# Side-chain swaps in a nanobody designed against a feline calicivirus peptidase

The target was the peptidase C24 domain of the feline calicivirus genome polyprotein.

Target sequence: GPGTKFHKNAIGSVTDVCGEHKGYCVHMGHGVYATVAHVAKGDSFFLGERIFDLKTNGEFCCFRSTKILPSAAPFFPGKPTRDPWGSPVATEWKPKPYTTTSGKIVGCFATTSTETHPGDCGLPYIDDNGRVTGLHTGSGGPKTPSAKLVVPYVHID

Starting nanobody (VHH), numbered sequentially along the chain: QLQLVESGGGLVQAGGSMRLSCAASRNVDDYEMGWHRQAPGKQRELVAKILLERIKYADSVKGRFTISRDNTKNTVYLQMNSLKVEDTAVYYCAADEYVGDYGYWGQGTQVTVSS

Co-folded model of the target and the binder:
């Protein structure tokens, strides 16, 4: 039958106090959301509720909210196969270790043919099983195919 | 099932404007909503799409067309300005809930731009 799917309504907008979009978050289940730290920094809001950092590891950030999006997605450290818009990802997988509370973690760079913009941070890259393998954190530069820092997996309690 | 109904098409002079509407039977914020078009003898092509704050336009319509939504009416709009004869096509509303090949389509509305 159909495999695990990624539901786009697991994605939400993170805003400033004026309601201006800063970036995205992804529902991990049970009111826990993943985003990137520079998006959640400062006065940040999700569906009108102020965001408080619950856990941060490098750029990967999780927060709790009383606002529940209709779907959630599992997270899994691995190579993405699709970008946030569903297009195949050409990936140069370069593990980059750094330390988490649970030990060593690896990151990667992924390349997408889709143009990206500053407000795209927090959008998920996914594998063939609908699992989020990374969040968009930046670009590789103006003359290079868009290389993205895929935020590595962290344990979420 | 998500139902999509397009309206607002018709005949318009080149240089004119037209607004298409797509009424949805469910909350449009839960989907990537978009407009596609198909001219006679051509393949269906993306015109514009919107997901949350992310908007993408086909190069051929940038600066002339604007996609928007009204969540209180569960409706997505396509404002088409500076219309050209080349914009003549059947315009389809589309919605995508999942990543992959899955999506919902309306039955289309004809736009005809006369010189």
């Amino acid at each position: 039958g159909p495999g695990t799917k990624f539901h786009k309504n697991a994605i939400g907008s993170v805003t400033d106090v004026c309601g201006e979009h800063k970036g995205y978050c992804v529902h991990m289940g049970h009111g826990v959301y993943a985003t990137v730290a520079h998006v959640a920094k400062g006065d940040s809001f999700f569906l009108g509720e102020r965001i408080f950092d619950l856990k941060t590891n490098g750029e990967f950030c999780c927060f709790r909210s009383t606002k529940i999006l209709p779907s959630a997605a599992p997270f899994f450290p691995g190579k993405p196969t699709r970008d946030p818009w569903g297009s195949p990802v050409a990936t140069e997988w370069k593990p980059k270790p750094y330390t988490t509370t649970s030990g060593k973690i690896v990151g990667c760079f992924a390349t997408t043919s889709t143009e990206t913009h500053p407000g795209d941070c927090g959008l998920p890259y996914i594998d063939d099983n609908g699992r989020v393998t990374g969040l968009h954190t930046g670009s590789g530069g103006p003359k290079t195919p868009s290389a993205k820092l895929v935020v590595p997996y962290v344990h979420i309690d | 099932q998500l139902q999509l109904v397009e309206s607002g098409g018709g005949l318009v002079q080149a240089g004119g404007s037209m607004r298409l509407s797509c009424a949805a039977s469910r909350n449009v914020d839960d989907y990537e909503m978009g407009w596609h078009r198909q001219a006679p003898g051509k393949q269906r092509e993306l015109v514009a799409k919107i997901l949350l704050e992310r908007i993408k336009y086909a190069d051929s319509v940038k600066g002339r067309f604007t996609i928007s939504r009204d969540n209180t009416k569960n409706t997505v709009y396509l404002q088409m300005n500076s219309l050209k004869v080349e914009d003549t096509a059947v315009y389809y509303c589309a919605a995508d809930e999942y990543v992959g090949d899955y999506g919902y389509w309306g039955q289309g509305t004809q736009v005809t731009v006369s010189s």

All structures and binding effects were evaluated computationally, and none was measured.

## Trial 1: Y98Q and V99M

Together, the CDR3 swaps Y98Q and V99M were predicted to be deleterious relative to the starting design, which served as the reference (the best design so far). They replaced an aromatic ring with an amide and a short branched side chain with a flexible one. Neither design was placed reliably on the target, so contacts could not explain the result.

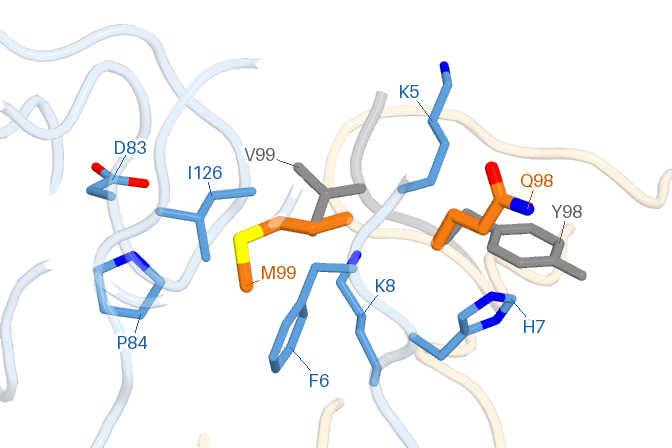
Y98Q and V99M, with old side chains in gray, new ones in orange and target residues, including K5, F6, H7 and K8, in blue. Each close-up shows one of several predicted models, with close polar atoms joined by dashes; the text goes by what most predictions agree on, which may be fewer bonds.

## Trial 2: E32D and E97N

Pairing E32D in CDR1 with E97N in CDR3 was predicted to be deleterious. The first swap shortened an acidic side chain, and the second exchanged an acid for a shorter, uncharged amide. The binding geometry remained uncertain, and neither swap was kept.

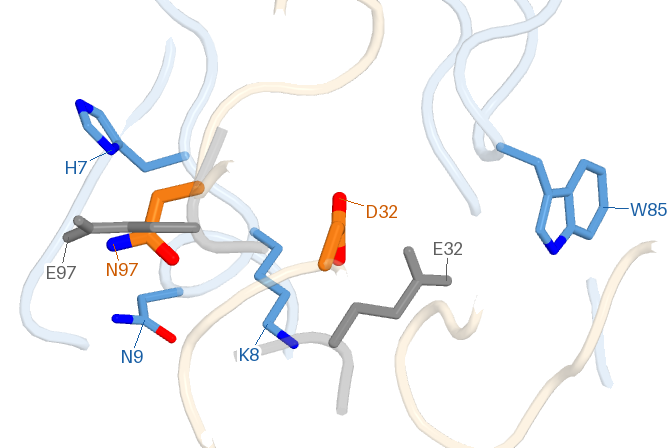
E32D and E97N with target H7, K8, N9 and W85.

## Trial 3: E53Q and E97W

For E53Q in CDR2 with E97W in CDR3, the predicted effect was neutral. Removing two negative charges and adding a large aromatic ring still left the binder without a well-defined position on the target. The starting design remained the reference.

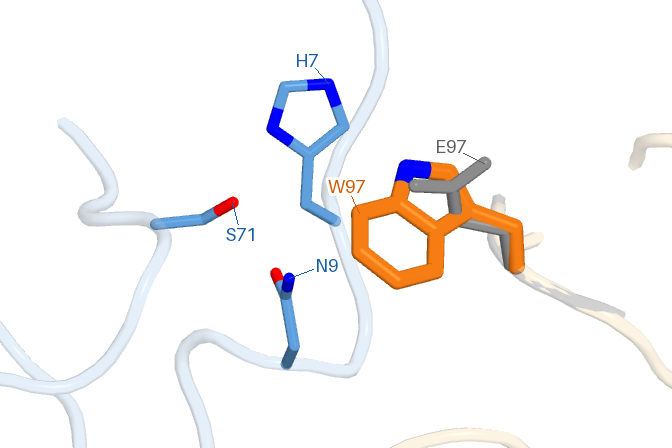
E97W with target H7, N9 and S71.

## Trial 4: D96W and V99I

D96W and V99I were jointly predicted to be deleterious and were not retained. Both made CDR3 more hydrophobic, the first by exchanging a small acid for an indole and the second by adding one carbon. No dependable complex emerged, and their individual effects could not be separated.

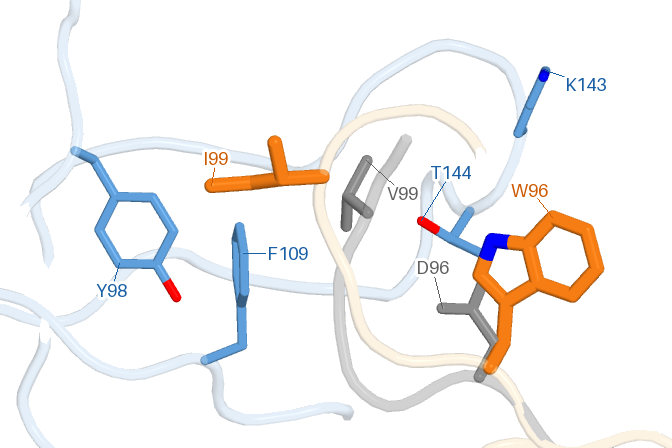
D96W and V99I, with the old binder overlaid on the new pose, beside target Y98, F109, K143 and T144.

## Trial 5: L51W and L52Q

In CDR2, L51W with L52Q was predicted to be deleterious. One leucine became much bulkier and its neighbour became polar, but the modelled complexes were too uncertain to show whether size or polarity mattered. The reference kept both leucines.

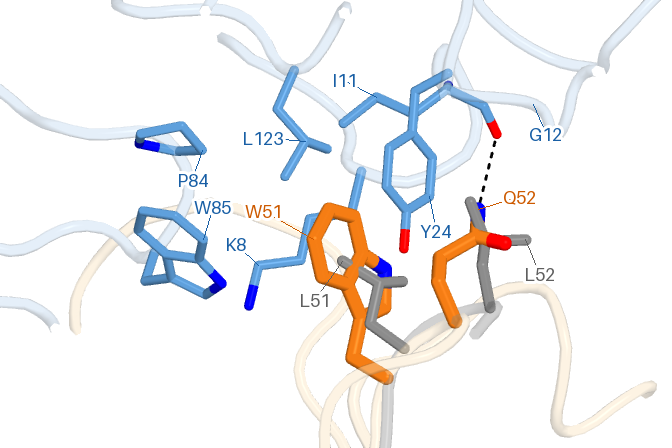
L51W and L52Q with target K8, I11, Y24 and W85.

## Trial 6: L51E, Y98E and V99D

The combination of L51E, Y98E and V99D had a deleterious predicted effect and was dropped. It put acids in place of three largely hydrophobic side chains in CDR2 and CDR3. Carboxylates are costly to bury without partners, although there was no trustworthy geometry against which to test that explanation.

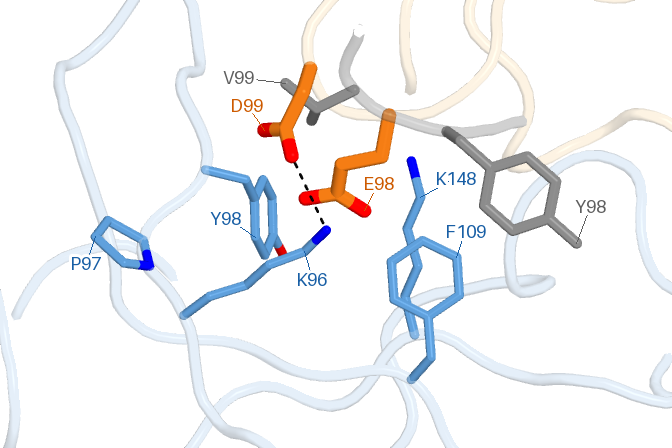
Y98E and V99D, with the old binder overlaid on the new pose, beside target K96, Y98, F109 and K148.

## Trial 7: L51E and V99K

L51E with V99K was predicted to be deleterious, leaving the reference unchanged. Binder position 99 had now carried either charge without benefit, but L51E was present both times and could have accounted for either loss. Contacts again could not be assigned.

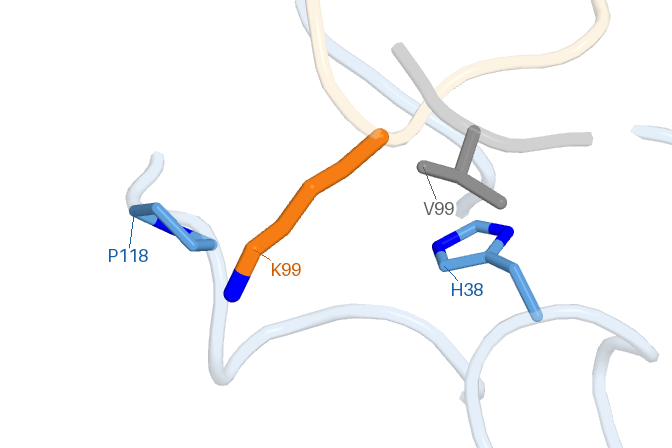
V99K, with the old binder overlaid on the new pose, beside target H38 and P118.

## Trial 8: L51W, Y98D and G103R

The prediction for L51W, Y98D and G103R was that they were probably deleterious. They enlarged a CDR2 side chain and introduced opposite charges into CDR3, at the expense of a ring and a flexible glycine. The binder's placement stayed unresolved, and the swaps were not carried forward.

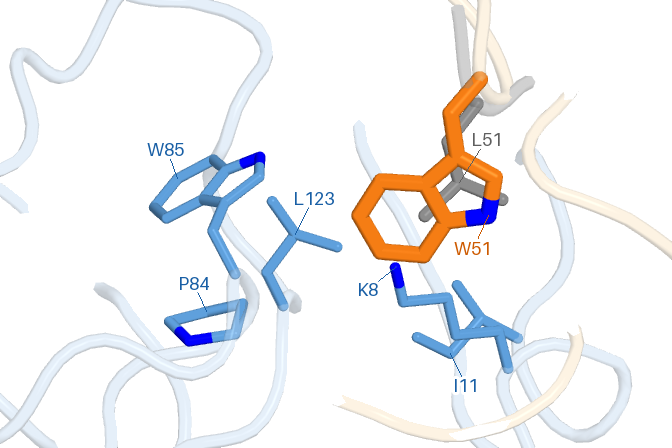
L51W with target K8, I11, P84, W85 and L123.

## Trial 9: E32V, E53R and V99I

E32V, E53R and V99I, one in each CDR, were predicted to be beneficial, and this design became the reference. Unlike the starting design, it had a well-defined modelled interface. Binder V32 lay against target K8, and binder R53 against target H21 and Y24. Binder I99 contacted target F6, K8 and W85, and its backbone hydrogen-bonded to that of F6.

Valine and isoleucine plausibly suited this surface of aromatic rings and the hydrocarbon portion of a lysine. No single swap could be credited, however, and V99I had also been part of a deleterious pair in trial 4.

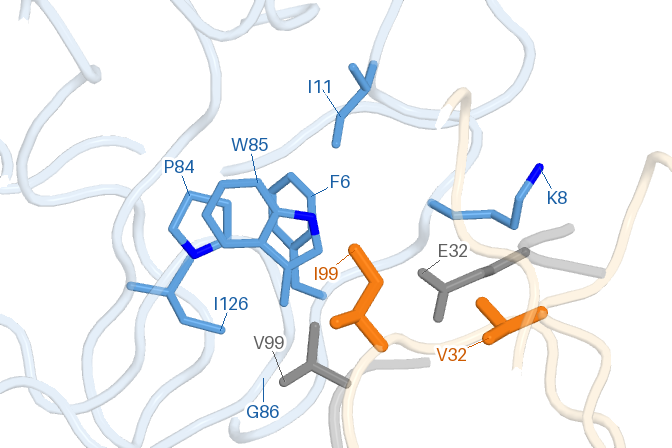
E32V and V99I with target F6, K8, I11 and W85.

## Trial 10: R53Q, E97L and Y98Q

A strongly deleterious effect was predicted for R53Q, E97L and Y98Q. In the reference, binder Y98 lay along target K5, F6 and H7, while binder E97 contacted target H7 and shared a backbone hydrogen bond with target K8. Changing both, along with the CDR2 arginine that met target H21 and Y24, left no reliable complex. Loss of the tyrosine's broad packing surface may have contributed, and the reference was retained.

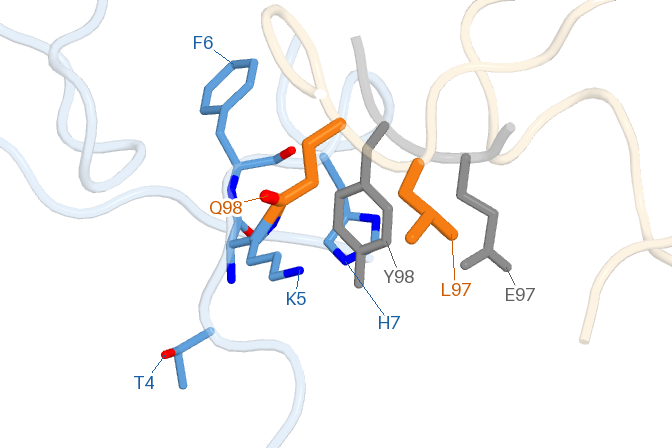
E97L and Y98Q with target T4, K5, F6 and H7.

## Trial 11: L52D, R53Q and R54F

The adjacent CDR2 swaps L52D, R53Q and R54F were predicted to be strongly deleterious and were discarded. Binder L52 had contacted target I11 and Y24, a largely nonpolar patch likely to disfavor aspartate. Binder R54 had rested on target W85 and H117, hydrogen-bonded to target H117 and the E115 backbone, and formed a salt bridge with target D120. Phenylalanine could not supply those polar interactions, but the variant's uncertain placement left the cause open.

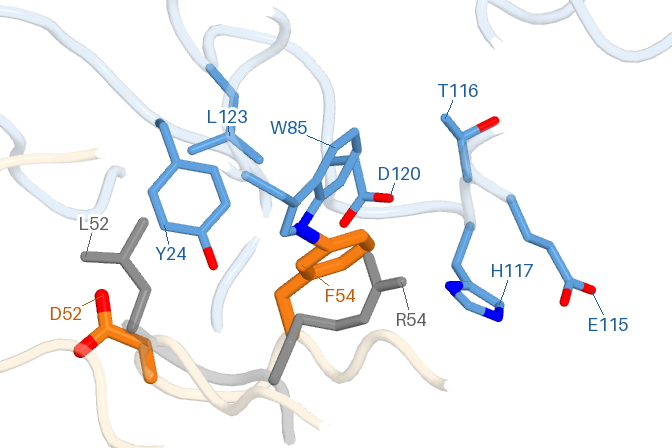
L52D and R54F with target Y24, W85, E115, H117 and D120.

## Trial 12: R53V, E97Y and Y98D

Introducing R53V, E97Y and Y98D was predicted to be strongly deleterious, and the reference stood. As in trial 10, the altered residues had contacted target H21, Y24 and the K5–K8 segment, and the variant had no well-defined interface. A new tyrosine at binder position 97 evidently did not offset the combined loss of the original side chains.

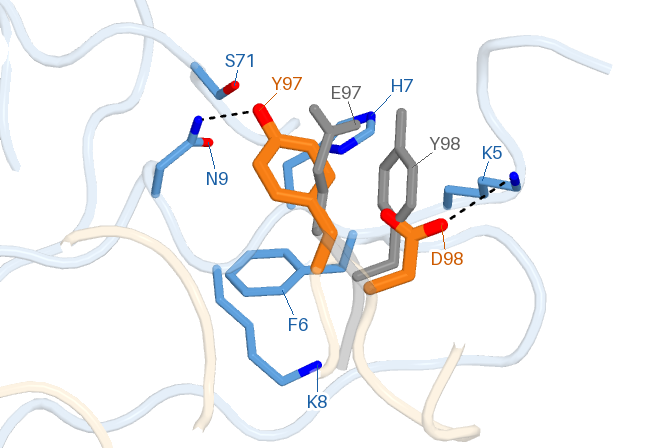
E97Y and Y98D with target K5, F6, H7 and K8.

## Trial 13: Y102F and G103A

Y102F and G103A were predicted to be neutral and were not adopted. These conservative CDR3 swaps removed a hydroxyl and added a methyl group. Neither position made a persistent target contact before or after, consistent with the lack of effect.

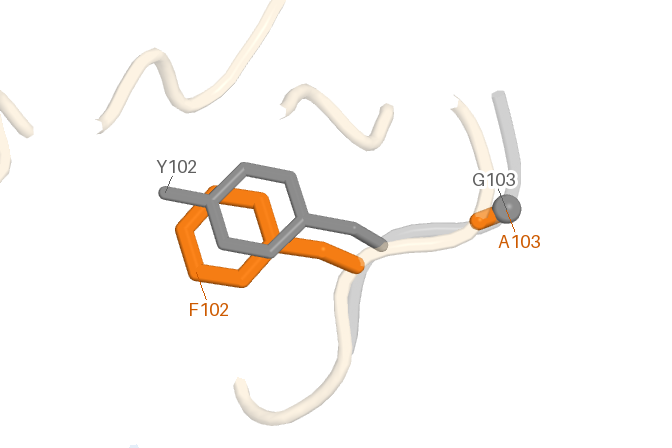
Y102F and G103A, with no target residue near enough to be drawn.

## Trial 14: V28P and Y102F

Combining V28P in CDR1 with Y102F in CDR3 was predicted to be beneficial, and both swaps entered the reference. Contacts did not explain the gain, since neither position consistently touched the target in either design. Proline restricts the backbone and might have favored a useful CDR1 conformation, but neither swap was tested alone.

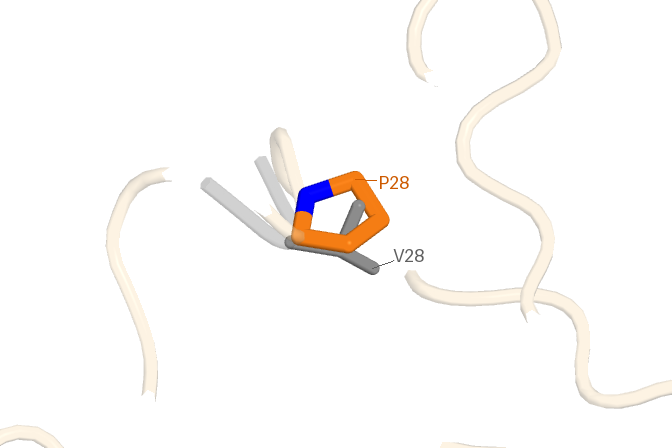
V28P, with no target residue near enough to be drawn.

## Trial 15: L52Y, R54H and Y98T

For L52Y, R54H and Y98T, the predicted effect was strongly deleterious, and none was kept. The swaps enlarged the side chain facing target I11 and Y24, removed the arginine paired with target D120, and took away the ring lying along target K5–H7. Crowding in CDR2 and lost packing in CDR3 were both plausible, but the new complex was too uncertain to distinguish them.

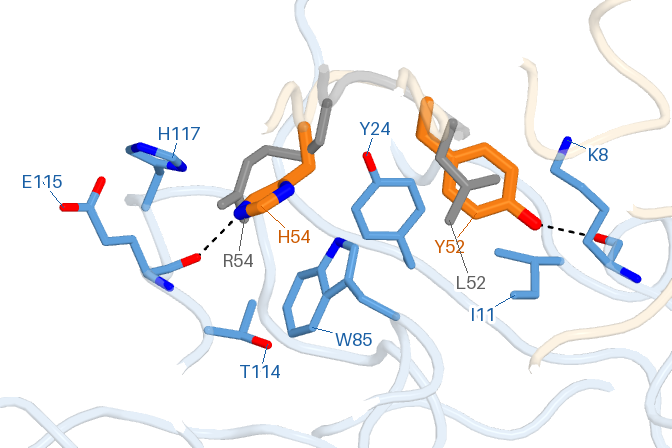
L52Y and R54H with target I11, Y24, W85, E115 and H117.

## Trial 16: R54Y and Y98L

R54Y with Y98L was predicted to be strongly deleterious, so the reference was unchanged. Tyrosine lacked the charge that binder R54 had offered target D120, and leucine lacked the flat face that binder Y98 had presented to target K5, F6 and H7. Either difference may have contributed to the loss of a defined binding mode.

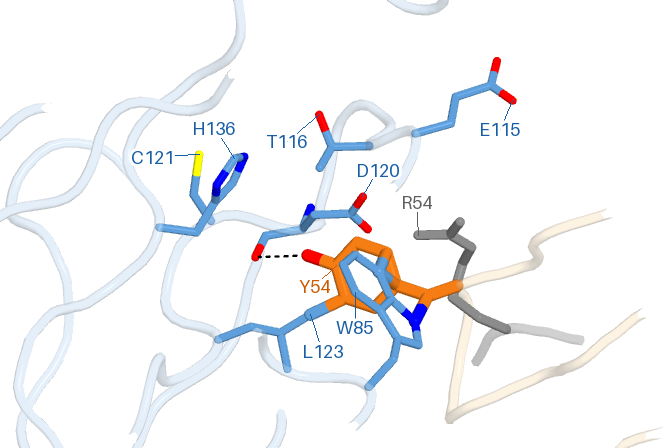
R54Y with target W85, E115, D120 and L123.

## Trial 17: R53Y and R54M

The CDR2 pair R53Y and R54M was predicted to be strongly beneficial and produced the new reference. Binder Y53 preserved the packing against target H21 and Y24 and added a hydrogen bond from its backbone to Y24. Binder M54 gave up the arginine's interactions with target E115, H117 and D120, settling against target P84, W85 and L123. Binder K49 also gained contact with target W85.

The salt bridge was therefore dispensable in this design. A flexible, nonpolar methionine may have fitted the hydrophobic patch more readily than the rigid rings tried at position 54, although its contribution could not be separated from that of Y53.

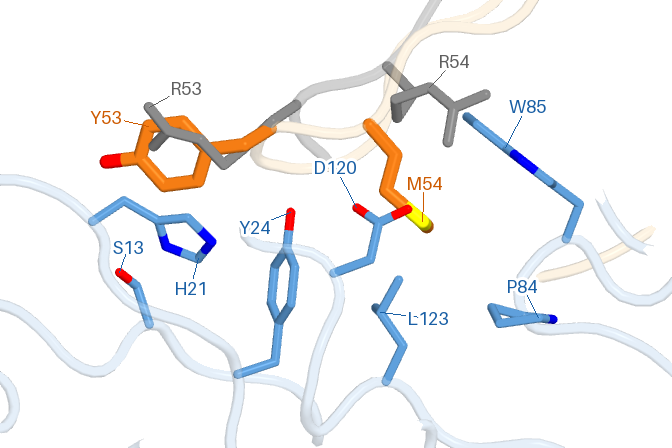
R53Y and R54M with target H21, Y24, P84, W85 and L123.

## Trial 18: M54W, K56I and I99M

Together, M54W, K56I and I99M had a strongly deleterious predicted effect and were not retained. All three original residues had contacted target W85, from CDR2 and CDR3, and the variant could no longer be positioned reliably. Tryptophan may have been too bulky for the patch at target P84 and L123, while the other swaps may have disturbed the fit around W85.

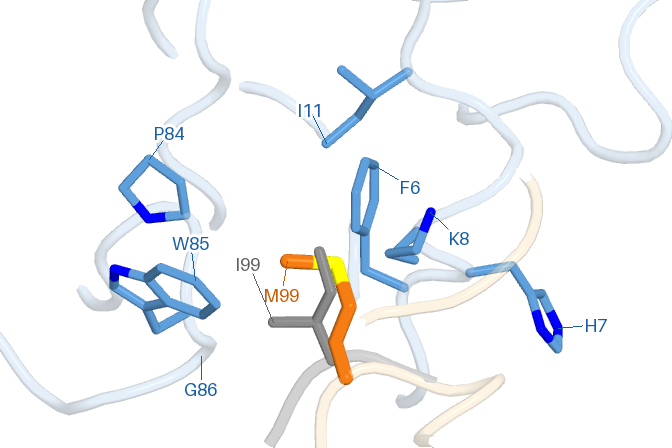
I99M with target F6, K8, P84 and W85.

## Trial 19: D29Y, Y98S and I99F

D29Y, Y98S and I99F were predicted to be strongly deleterious, and the reference was kept. The backbone of binder D29 had hydrogen-bonded to target K8, whereas Y29 only grazed target S13. Binder S98 made a backbone hydrogen bond to target K8 but lost the tyrosine's packing along target K5–H7. Binder F99 kept its packing and backbone bond with target F6, but exchanged target K8 and W85 for K5, R82 and I126.

The changes spread to other positions. Binder K56 lost target W85, and binder E97 lost target H7 and its backbone bond with K8. New contacts did not compensate: binder D30 met target N9, binder V32 met target W85, and binder D96 formed a salt bridge with target K8. This suggested that CDR3 had shifted into a less favorable arrangement.

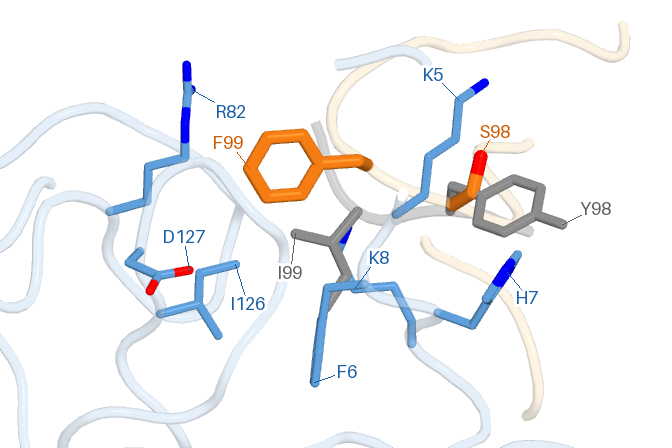
Y98S and I99F with target K5, F6, K8, R82 and I126.

## The final design and what the predictions favored

The best design overall came from trial 17. It carried V28P, E32V, E53Y, R54M, V99I and Y102F, a set predicted to be strongly beneficial relative to the start, and its interface was modelled with confidence.

Final sequence: QLQLVESGGGLVQAGGSMRLSCAASRNPDDYVMGWHRQAPGKQRELVAKILLYMIKYADSVKGRFTISRDNTKNTVYLQMNSLKVEDTAVYYCAADEYIGDFGYWGQGTQVTVSS

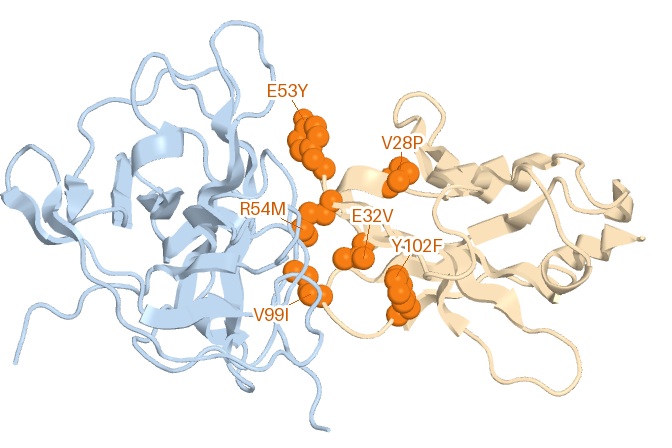
The whole final complex, with the target in pale blue, the binder in pale orange and side chains that differ from the start as orange spheres.

The predictions favored a binder built around target K8 and W85. In CDR3, E97, I99 and G100 made backbone hydrogen bonds with target K8, F6 and W85, respectively. The preferred side chains were an aromatic tyrosine at binder position 98, covering target K5–H7, and a medium-sized branched isoleucine at 99, contacting target F6, K8 and W85. CDR1 added a small nonpolar V32 and the D29 backbone at target K8.

In CDR2, the favored surface was largely hydrophobic: L51 against target K8 and W85, L52 against target I11 and Y24, aromatic Y53 against target H21 and Y24, and flexible M54 against target P84, W85 and L123. Binder K49 and K56 completed the packing on W85.

The predictions disfavored designs that replaced binder L51, L52 or Y98, put a ring at position 54, or put a charge, methionine or phenylalanine at 99. Because every trial combined swaps, these preferences were inferred from combinations and were not established position by position.